Engineer: A tyrosine sits where a short strand turns into a loop, just ahead of an acidic helix. That is our site on a DUF910 family protein from Brevibacillus, and the binder is an antibody Fv.

Target: MKINPNEFDLKAFLHRFGLVIYTGDPEGDLLLIEDEIRELYELNVIDKEEFIEAMSALRSKRKAEGRE

Starting binder: VH: QVQLQESGPGLVKPSETLSLTCTVSGGSISSAGSVWGWIRQPPGKGLEWIGSIYASEITKYNPSLKSRVTISVDTSKNQFSLKMNSMTAADTAVYYCARSGRQRDSDGTIYVFGPFGYWGQGTLVTVSS VL: QSALTQPPSVSGAPGQRVAISCTGSSANIGASNNVHWYQQLPRTAPKLLIYGNSNRDSGVPDRFSGSQSGTSASLVITGLQPEDEADYFCQSYDSSLRAYVFGTGTKVTVL

The two are predicted to dock like this:
Amino acid sequence: MKINPNEFDLKAFLHRFGLVIYTGDPEGDLLLIEDEIRELYELNVIDKEEFIEAMSALRSKRKAEGRE
Amino acid sequence: QVQLQESGPGLVKPSETLSLTCTVSGGSISSAGSVWGWIRQPPGKGLEWIGSIYASEITKYNPSLKSRVTISVDTSKNQFSLKMNSMTAADTAVYYCARSGRQRDSDGTIYVFGPFGYWGQGTLVTVSS
Amino acid sequence: QSALTQPPSVSGAPGQRVAISCTGSSANIGASNNVHWYQQLPRTAPKLLIYGNSNRDSGVPDRFSGSQSGTSASLVITGLQPEDEADYFCQSYDSSLRAYVFGTGTKVTVL
């Protein structure tokens, strides 16, 4: 399985905003991450381009989890 | 802070539906990064996860119970609820509501961890004719 | 059925060290799914003690420590105190069942 080398680093992105999410459920963690990203955008902490990149990375990780 | 309190009937007849509510205080049920859960414990026995609901209102259920469980949120009352159909004596247990853990480190980093960081006091539900 | 196995009981005198094992499988602890530990005092709700394998929750004394290796986890209590007498449960996520699973529980007795 190959990862696109230009893939947005979602973990580093969240950590930049001081957010670390570990519930122990990989699919559940992605739901919490999406919730946090939407909050950051709604509060204007991130712009639309950052939001689109983060959501795209999240969709890609969710697709990978669903193949299990 | 965040405090959770279960409420509902302590006695349910066989084949009927259990309806429990968890009232949240000291925080909003709509807070980002929250997952809200129901867990039960038969007297003298271990813990069983029933299901959880995320702020997005997406639910996850224990597969062994999924066919008869519904979890929902009422944001206007700051509550979430459990409905469980077709109750039997085997469902007699203490029922707990819970919330994911959240902790701020000294450097300001916020950790969201473990699905069951805060627990209610629990409510005993007996299934008896 | 429980997916995580713990010894039914362990005991120690005050000041001693006790360890509680939590044995799982490749579908839960062995899938790198974090292990959490809960303390349940008699007639009370469980309380989070350790999260993410080894992190102590706020207010938990440093005599409690957790670790994970392979498909198993361990909770260690050093300097055992009378107030540590309780039931202890491990918990993880099982990727095969797609469910949170708890350990069978361990009663710690302080002699």

Analyst: Every structure and outcome here comes from prediction, with no assay behind it. H: and L: mark the binder's heavy and light chains, target residues have no prefix, and numbering is sequential along each chain. Each mutant is compared with the parent sequence, the best design so far.

Engineer: What does L:Tyr93 to Leu do?

Analyst: This CDR-L3 tyrosine rests against Gly24, Asp25 and Pro26. The substitution is computed to be unfavorable. No reliable pose emerges, but leucine may cover that turn less well than a flat ring.

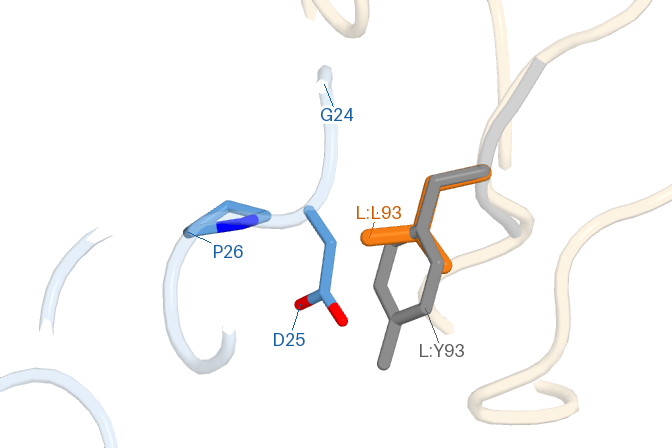
L:Tyr93 to Leu, overlaid on the parent pose, with the old side chain gray, the new one orange, and target Gly24, Asp25 and Pro26 blue. Each close-up shows one of several predicted models, with close polar atoms joined by dashes; a bond that most other predictions lack is treated as absent in the text.

Engineer: And H:Ile58 to Thr with H:Tyr111 to Lys?

Analyst: The isoleucine, in CDR-H2, touches Leu31, and the tyrosine, in CDR-H3, touches Val20. The pair is computed to be strongly favorable, and both carry forward. Threonine still meets Leu31, while the lysine's backbone hydrogen-bonds to that of Gly18. Elsewhere, some contacts with Tyr22, Thr23 and Glu36 disappear. A positive charge plausibly suits this acidic site, though neither substitution can be credited alone.

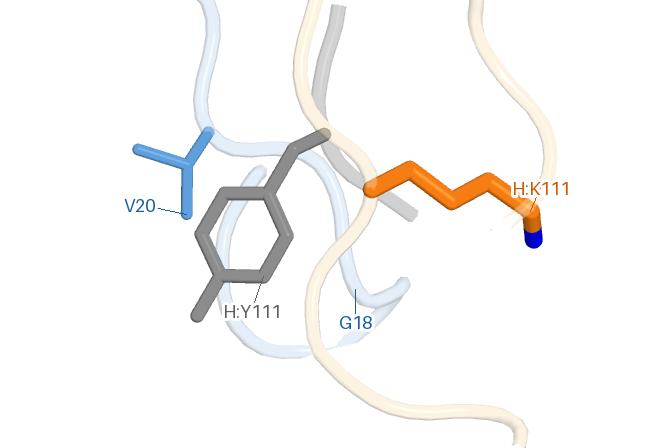
H:Tyr111 to Lys, with Gly18 and Val20.

Engineer: What about H:Ile110 to Thr?

Analyst: That CDR-H3 isoleucine lies against Gly18. The change is computed to be neutral, so the parent sequence stays. Threonine only grazes Gly18 and Val20, suggesting that this side chain contributes little.

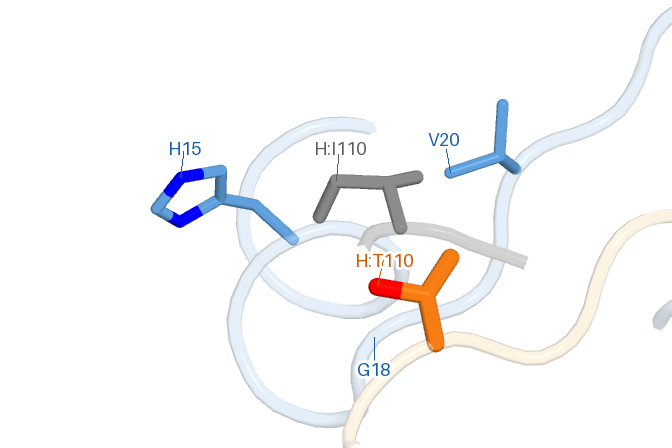
H:Ile110 to Thr, near His15, Gly18 and Val20.

Engineer: How does H:Ala55 to Asp fare with L:Tyr93 to Phe?

Analyst: The CDR-H2 alanine just reaches Asp35, and the tyrosine covers Gly24 and Asp25. This mutant is computed to be strongly unfavorable and has no dependable pose. Repulsion from Asp35 could be responsible, as could the missing hydroxyl.

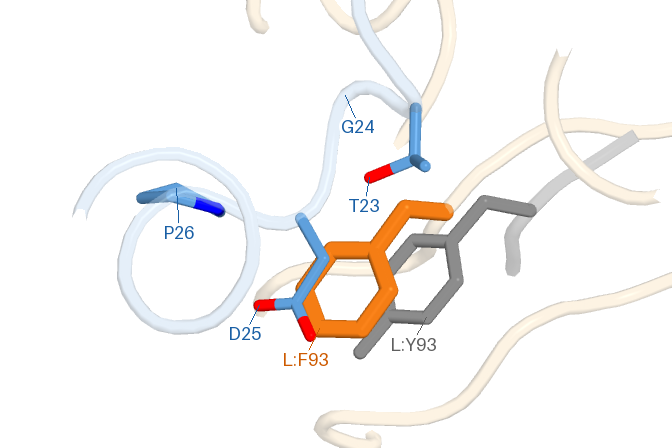
L:Tyr93 to Phe, beside Thr23 through Pro26.

Engineer: And H:Lys60 to Arg?

Analyst: This CDR-H2 lysine lies along Asp25 and Glu27, forming salt bridges with both. Arginine is computed to be unfavorable here. Both bridges persist and L:Arg98 gains one to Glu27, but position 60 stops packing against Asp25, as does H:Ala32 against Asp35. The bulkier group may shift the fit in this parent sequence.

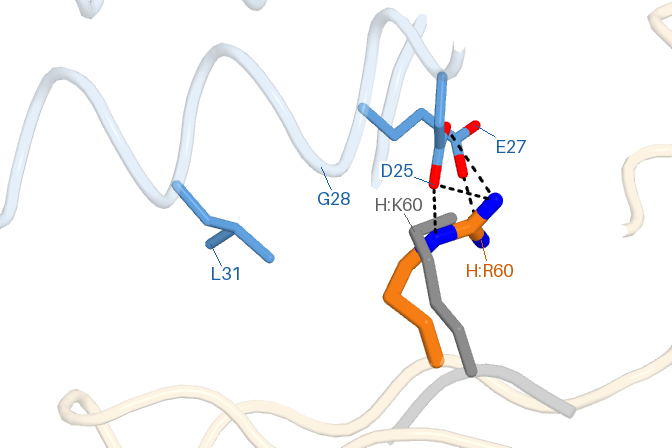
H:Lys60 to Arg, with Asp25, Glu27, Gly28 and Leu31.

Engineer: What happens with H:Tyr54 to Ile plus L:Tyr100 to Asp?

Analyst: H:Tyr54, in CDR-H2, lies across Gly28, Leu31 and Leu32 on the helix, while L:Tyr100, in CDR-L3, hydrogen-bonds to Thr23. Replacing both is computed to be strongly unfavorable, and the binder cannot be placed with confidence. Losing two rings and adding an acid near Asp25 are all possible causes.

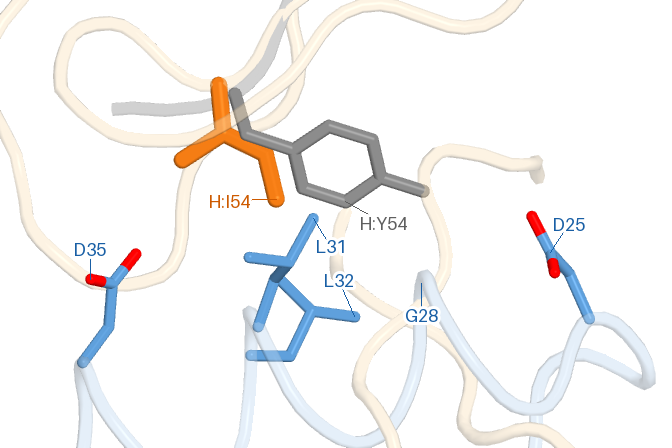
H:Tyr54 to Ile, overlaid on the parent pose by Gly28, Leu31 and Leu32.

Engineer: How about H:Phe113 to Tyr with L:Ser32 to Thr?

Analyst: The CDR-H3 phenylalanine nestles among Leu19, Val20, Ile21, Leu32 and Glu36, and the CDR-L1 serine brushes Tyr22. The result is computed to be neutral, and neither is kept. The new tyrosine hydrogen-bonds to Glu36 and pairs its backbone with Val20 and Tyr22, while threonine meets Gly24. H:Lys60 loses its packing against Asp25, so gains and losses may cancel.

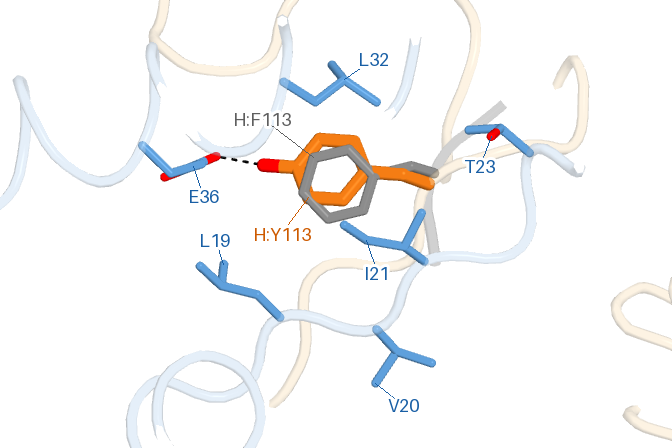
H:Phe113 to Tyr, among Leu19, Ile21, Leu32 and Glu36.

Engineer: And H:Ala32 to Asn with H:Ala55 to Arg?

Analyst: H:Ala32, in CDR-H1, contacts Asp35 and Glu39, whereas H:Ala55 hardly reaches Asp35. The combination is computed to be unfavorable. Arginine forms a salt bridge with Asp35, but asparagine only skims Asp35 and Glu39. Perhaps the new bridge cannot repay the looser packing.

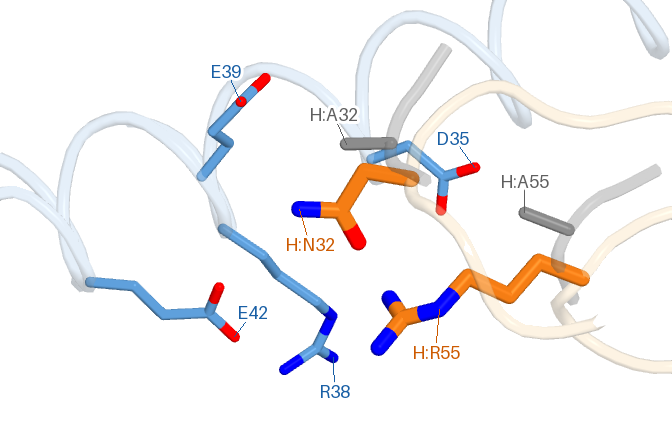
H:Ala32 to Asn and H:Ala55 to Arg, with Asp35, Arg38, Glu39 and Glu42.

Engineer: What does H:Tyr54 to Arg do?

Analyst: It removes the ring covering Gly28, Leu31 and Leu32, and is computed to be strongly unfavorable. No trustworthy pose results. This patch of the acidic helix is nonpolar, so it probably accommodates a charge poorly.

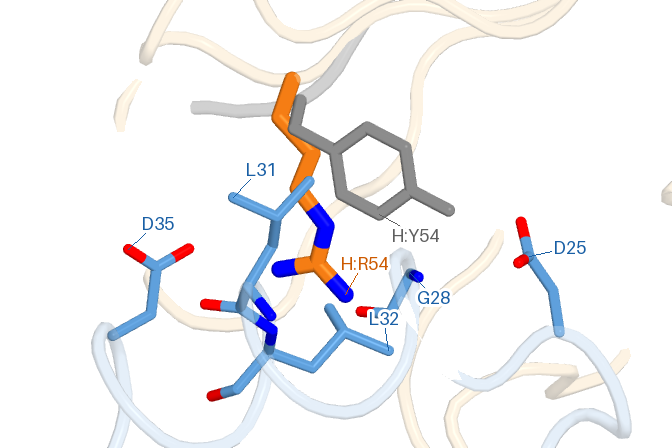
H:Tyr54 to Arg, overlaid on the parent pose by Gly28, Leu31 and Leu32.

Engineer: And H:Val35 to Ile with H:Tyr54 to Phe?

Analyst: The CDR-H1 valine lightly touches Leu32, part of the patch under the tyrosine. Together they are computed to be strongly unfavorable. Isoleucine packs against Leu32 and phenylalanine retains the tyrosine's partners, so the contacts don't explain it. Crowding or the lost hydroxyl might matter.

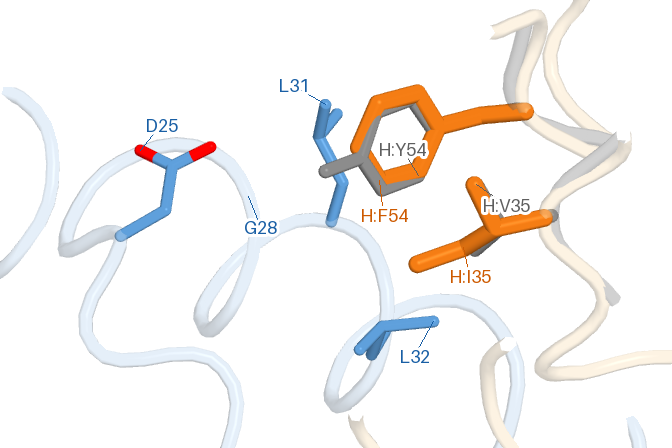
H:Tyr54 to Phe and H:Val35 to Ile, with Asp25, Gly28, Leu31 and Leu32.

Engineer: What about H:Gly114 to Ile?

Analyst: This CDR-H3 glycine has only a glancing contact with Thr23. Isoleucine is computed to be favorable and joins the parent sequence. It too merely grazes Thr23, but L:Tyr93 now reaches Pro26 and L:Tyr100 rests on Asp25. The benefit may be indirect, with the light chain settling against the target's loop.

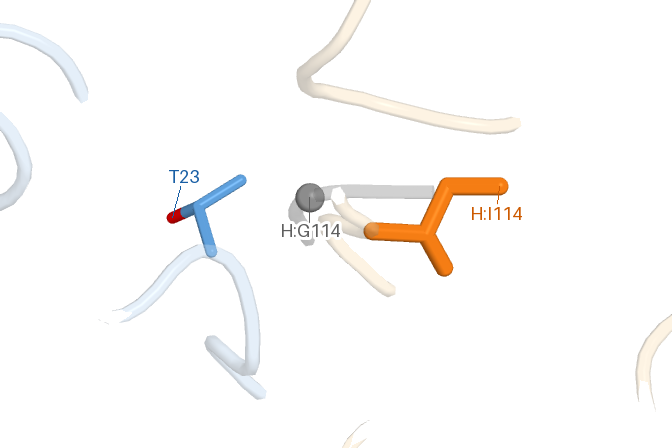
H:Gly114 to Ile, beside Thr23.

Engineer: How does H:Val35 to Arg fare?

Analyst: In the current parent sequence, the valine sits against Leu32. The substitution is computed to be strongly unfavorable. Arginine scarcely touches Thr23 and Leu32, so a long, charged side chain seems ill suited to this nonpolar spot.

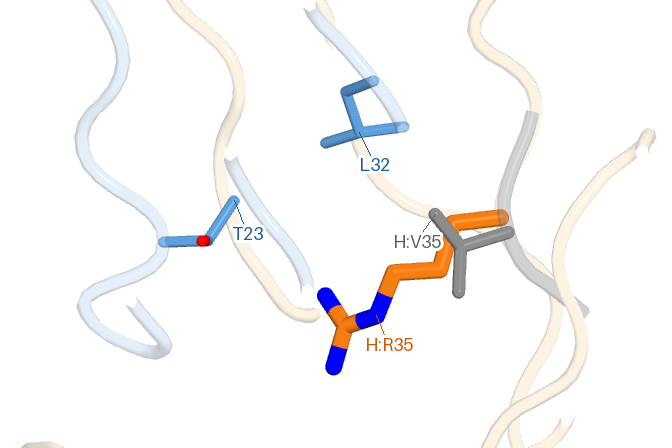
H:Val35 to Arg, with Thr23 and Leu32.

Engineer: And H:Gly33 to Ser with H:Ile110 to Phe?

Analyst: The CDR-H1 glycine's backbone hydrogen-bonds to Asp35, and the isoleucine skims Gly18 and Val20. This mutant is computed to be strongly unfavorable. Serine bonds to Glu36 instead, and phenylalanine contacts His15, Gly18 and Val20. Meanwhile H:Arg102 loses its salt bridge to Glu39, and the recent light-chain gains at Asp25 and Pro26 vanish. Added bulk may displace the binder.

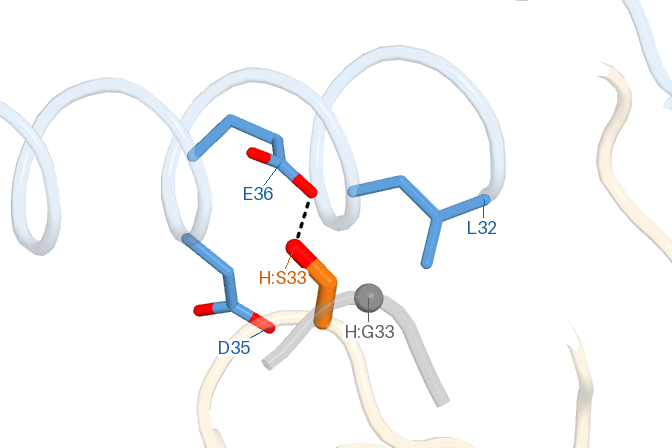
H:Gly33 to Ser, near Leu32, Asp35 and Glu36.

Engineer: What happens with H:Ser100 to Thr plus L:Tyr100 to Lys?

Analyst: The CDR-H3 serine brushes Thr23, and the tyrosine leans on Asp25. The pair is computed to be strongly unfavorable, leaving the pose uncertain. Both mutants lacking this tyrosine fare badly despite opposite charges, which suggests the ring matters, although each carries another substitution.

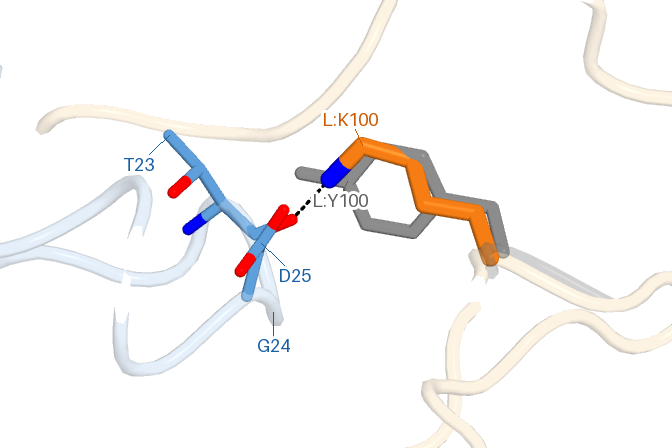
L:Tyr100 to Lys, with Thr23, Gly24 and Asp25.

Engineer: And H:Ala32 to Asn with H:Lys60 to Arg?

Analyst: The alanine now touches Glu39, while the lysine bridges Asp25 and Glu27 and lies against Asp25 and Gly28. The combination is computed to be favorable, and both are kept. Asparagine hydrogen-bonds to Glu39, arginine holds both bridges, and L:Tyr100 gains contact with Thr23, though H:Arg102 loses its packing against Glu36. Each substitution appears in an earlier unfavorable mutant, so their pairing or the presence of H:Ile114 may make the difference.

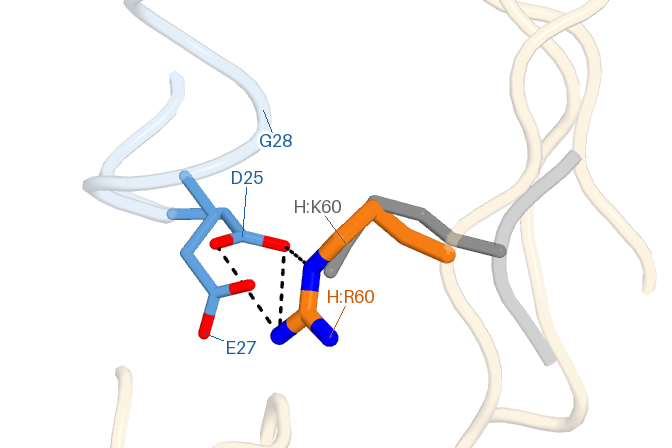
H:Lys60 to Arg, beside Asp25, Glu27 and Gly28.

Engineer: Which design comes out best overall?

Analyst: That one, which is computed to be strongly favorable relative to the start. It carries H:Ala32 to Asn, H:Ile58 to Thr, H:Lys60 to Arg, H:Tyr111 to Lys and H:Gly114 to Ile.

Final binder: VH: QVQLQESGPGLVKPSETLSLTCTVSGGSISSNGSVWGWIRQPPGKGLEWIGSIYASETTRYNPSLKSRVTISVDTSKNQFSLKMNSMTAADTAVYYCARSGRQRDSDGTIKVFIPFGYWGQGTLVTVSS VL: QSALTQPPSVSGAPGQRVAISCTGSSANIGASNNVHWYQQLPRTAPKLLIYGNSNRDSGVPDRFSGSQSGTSASLVITGLQPEDEADYFCQSYDSSLRAYVFGTGTKVTVL

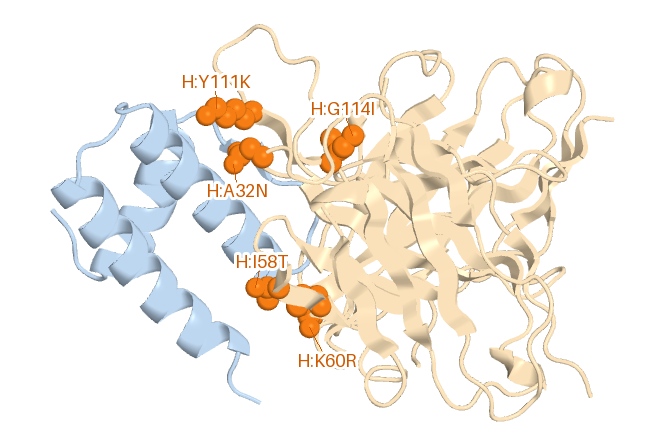
The final complex, with the target pale blue, the binder pale orange, and side chains that differ from the start as orange spheres.

Engineer: So what does this target want from a binder?

Analyst: The predictions favor a CDR-H3 backbone paired along Gly18, Val20 and Tyr22, with an aromatic ring at H:113 against Leu19, Ile21 and Leu32. They favor keeping H:Tyr54 and a compact H:Val35 on the helix's nonpolar patch, and L:Tyr93 and L:Tyr100 over Thr23 through Pro26, perhaps helped by H:Ile114.

Around that core, positive side chains meet the acids: H:Arg60 at Asp25 and Glu27, H:Arg102 at Glu36 and Glu39, H:Lys111 at Glu36, and L:Arg98 at Glu27 and Glu68. H:Asn32 and the H:Gly33 backbone add hydrogen bonds.

The predictions argue against arginine on the leucine patch and against replacing those three tyrosines. Less certainly, since the evidence comes from paired substitutions, they favor leaving H:Gly33 and H:Ala55 small.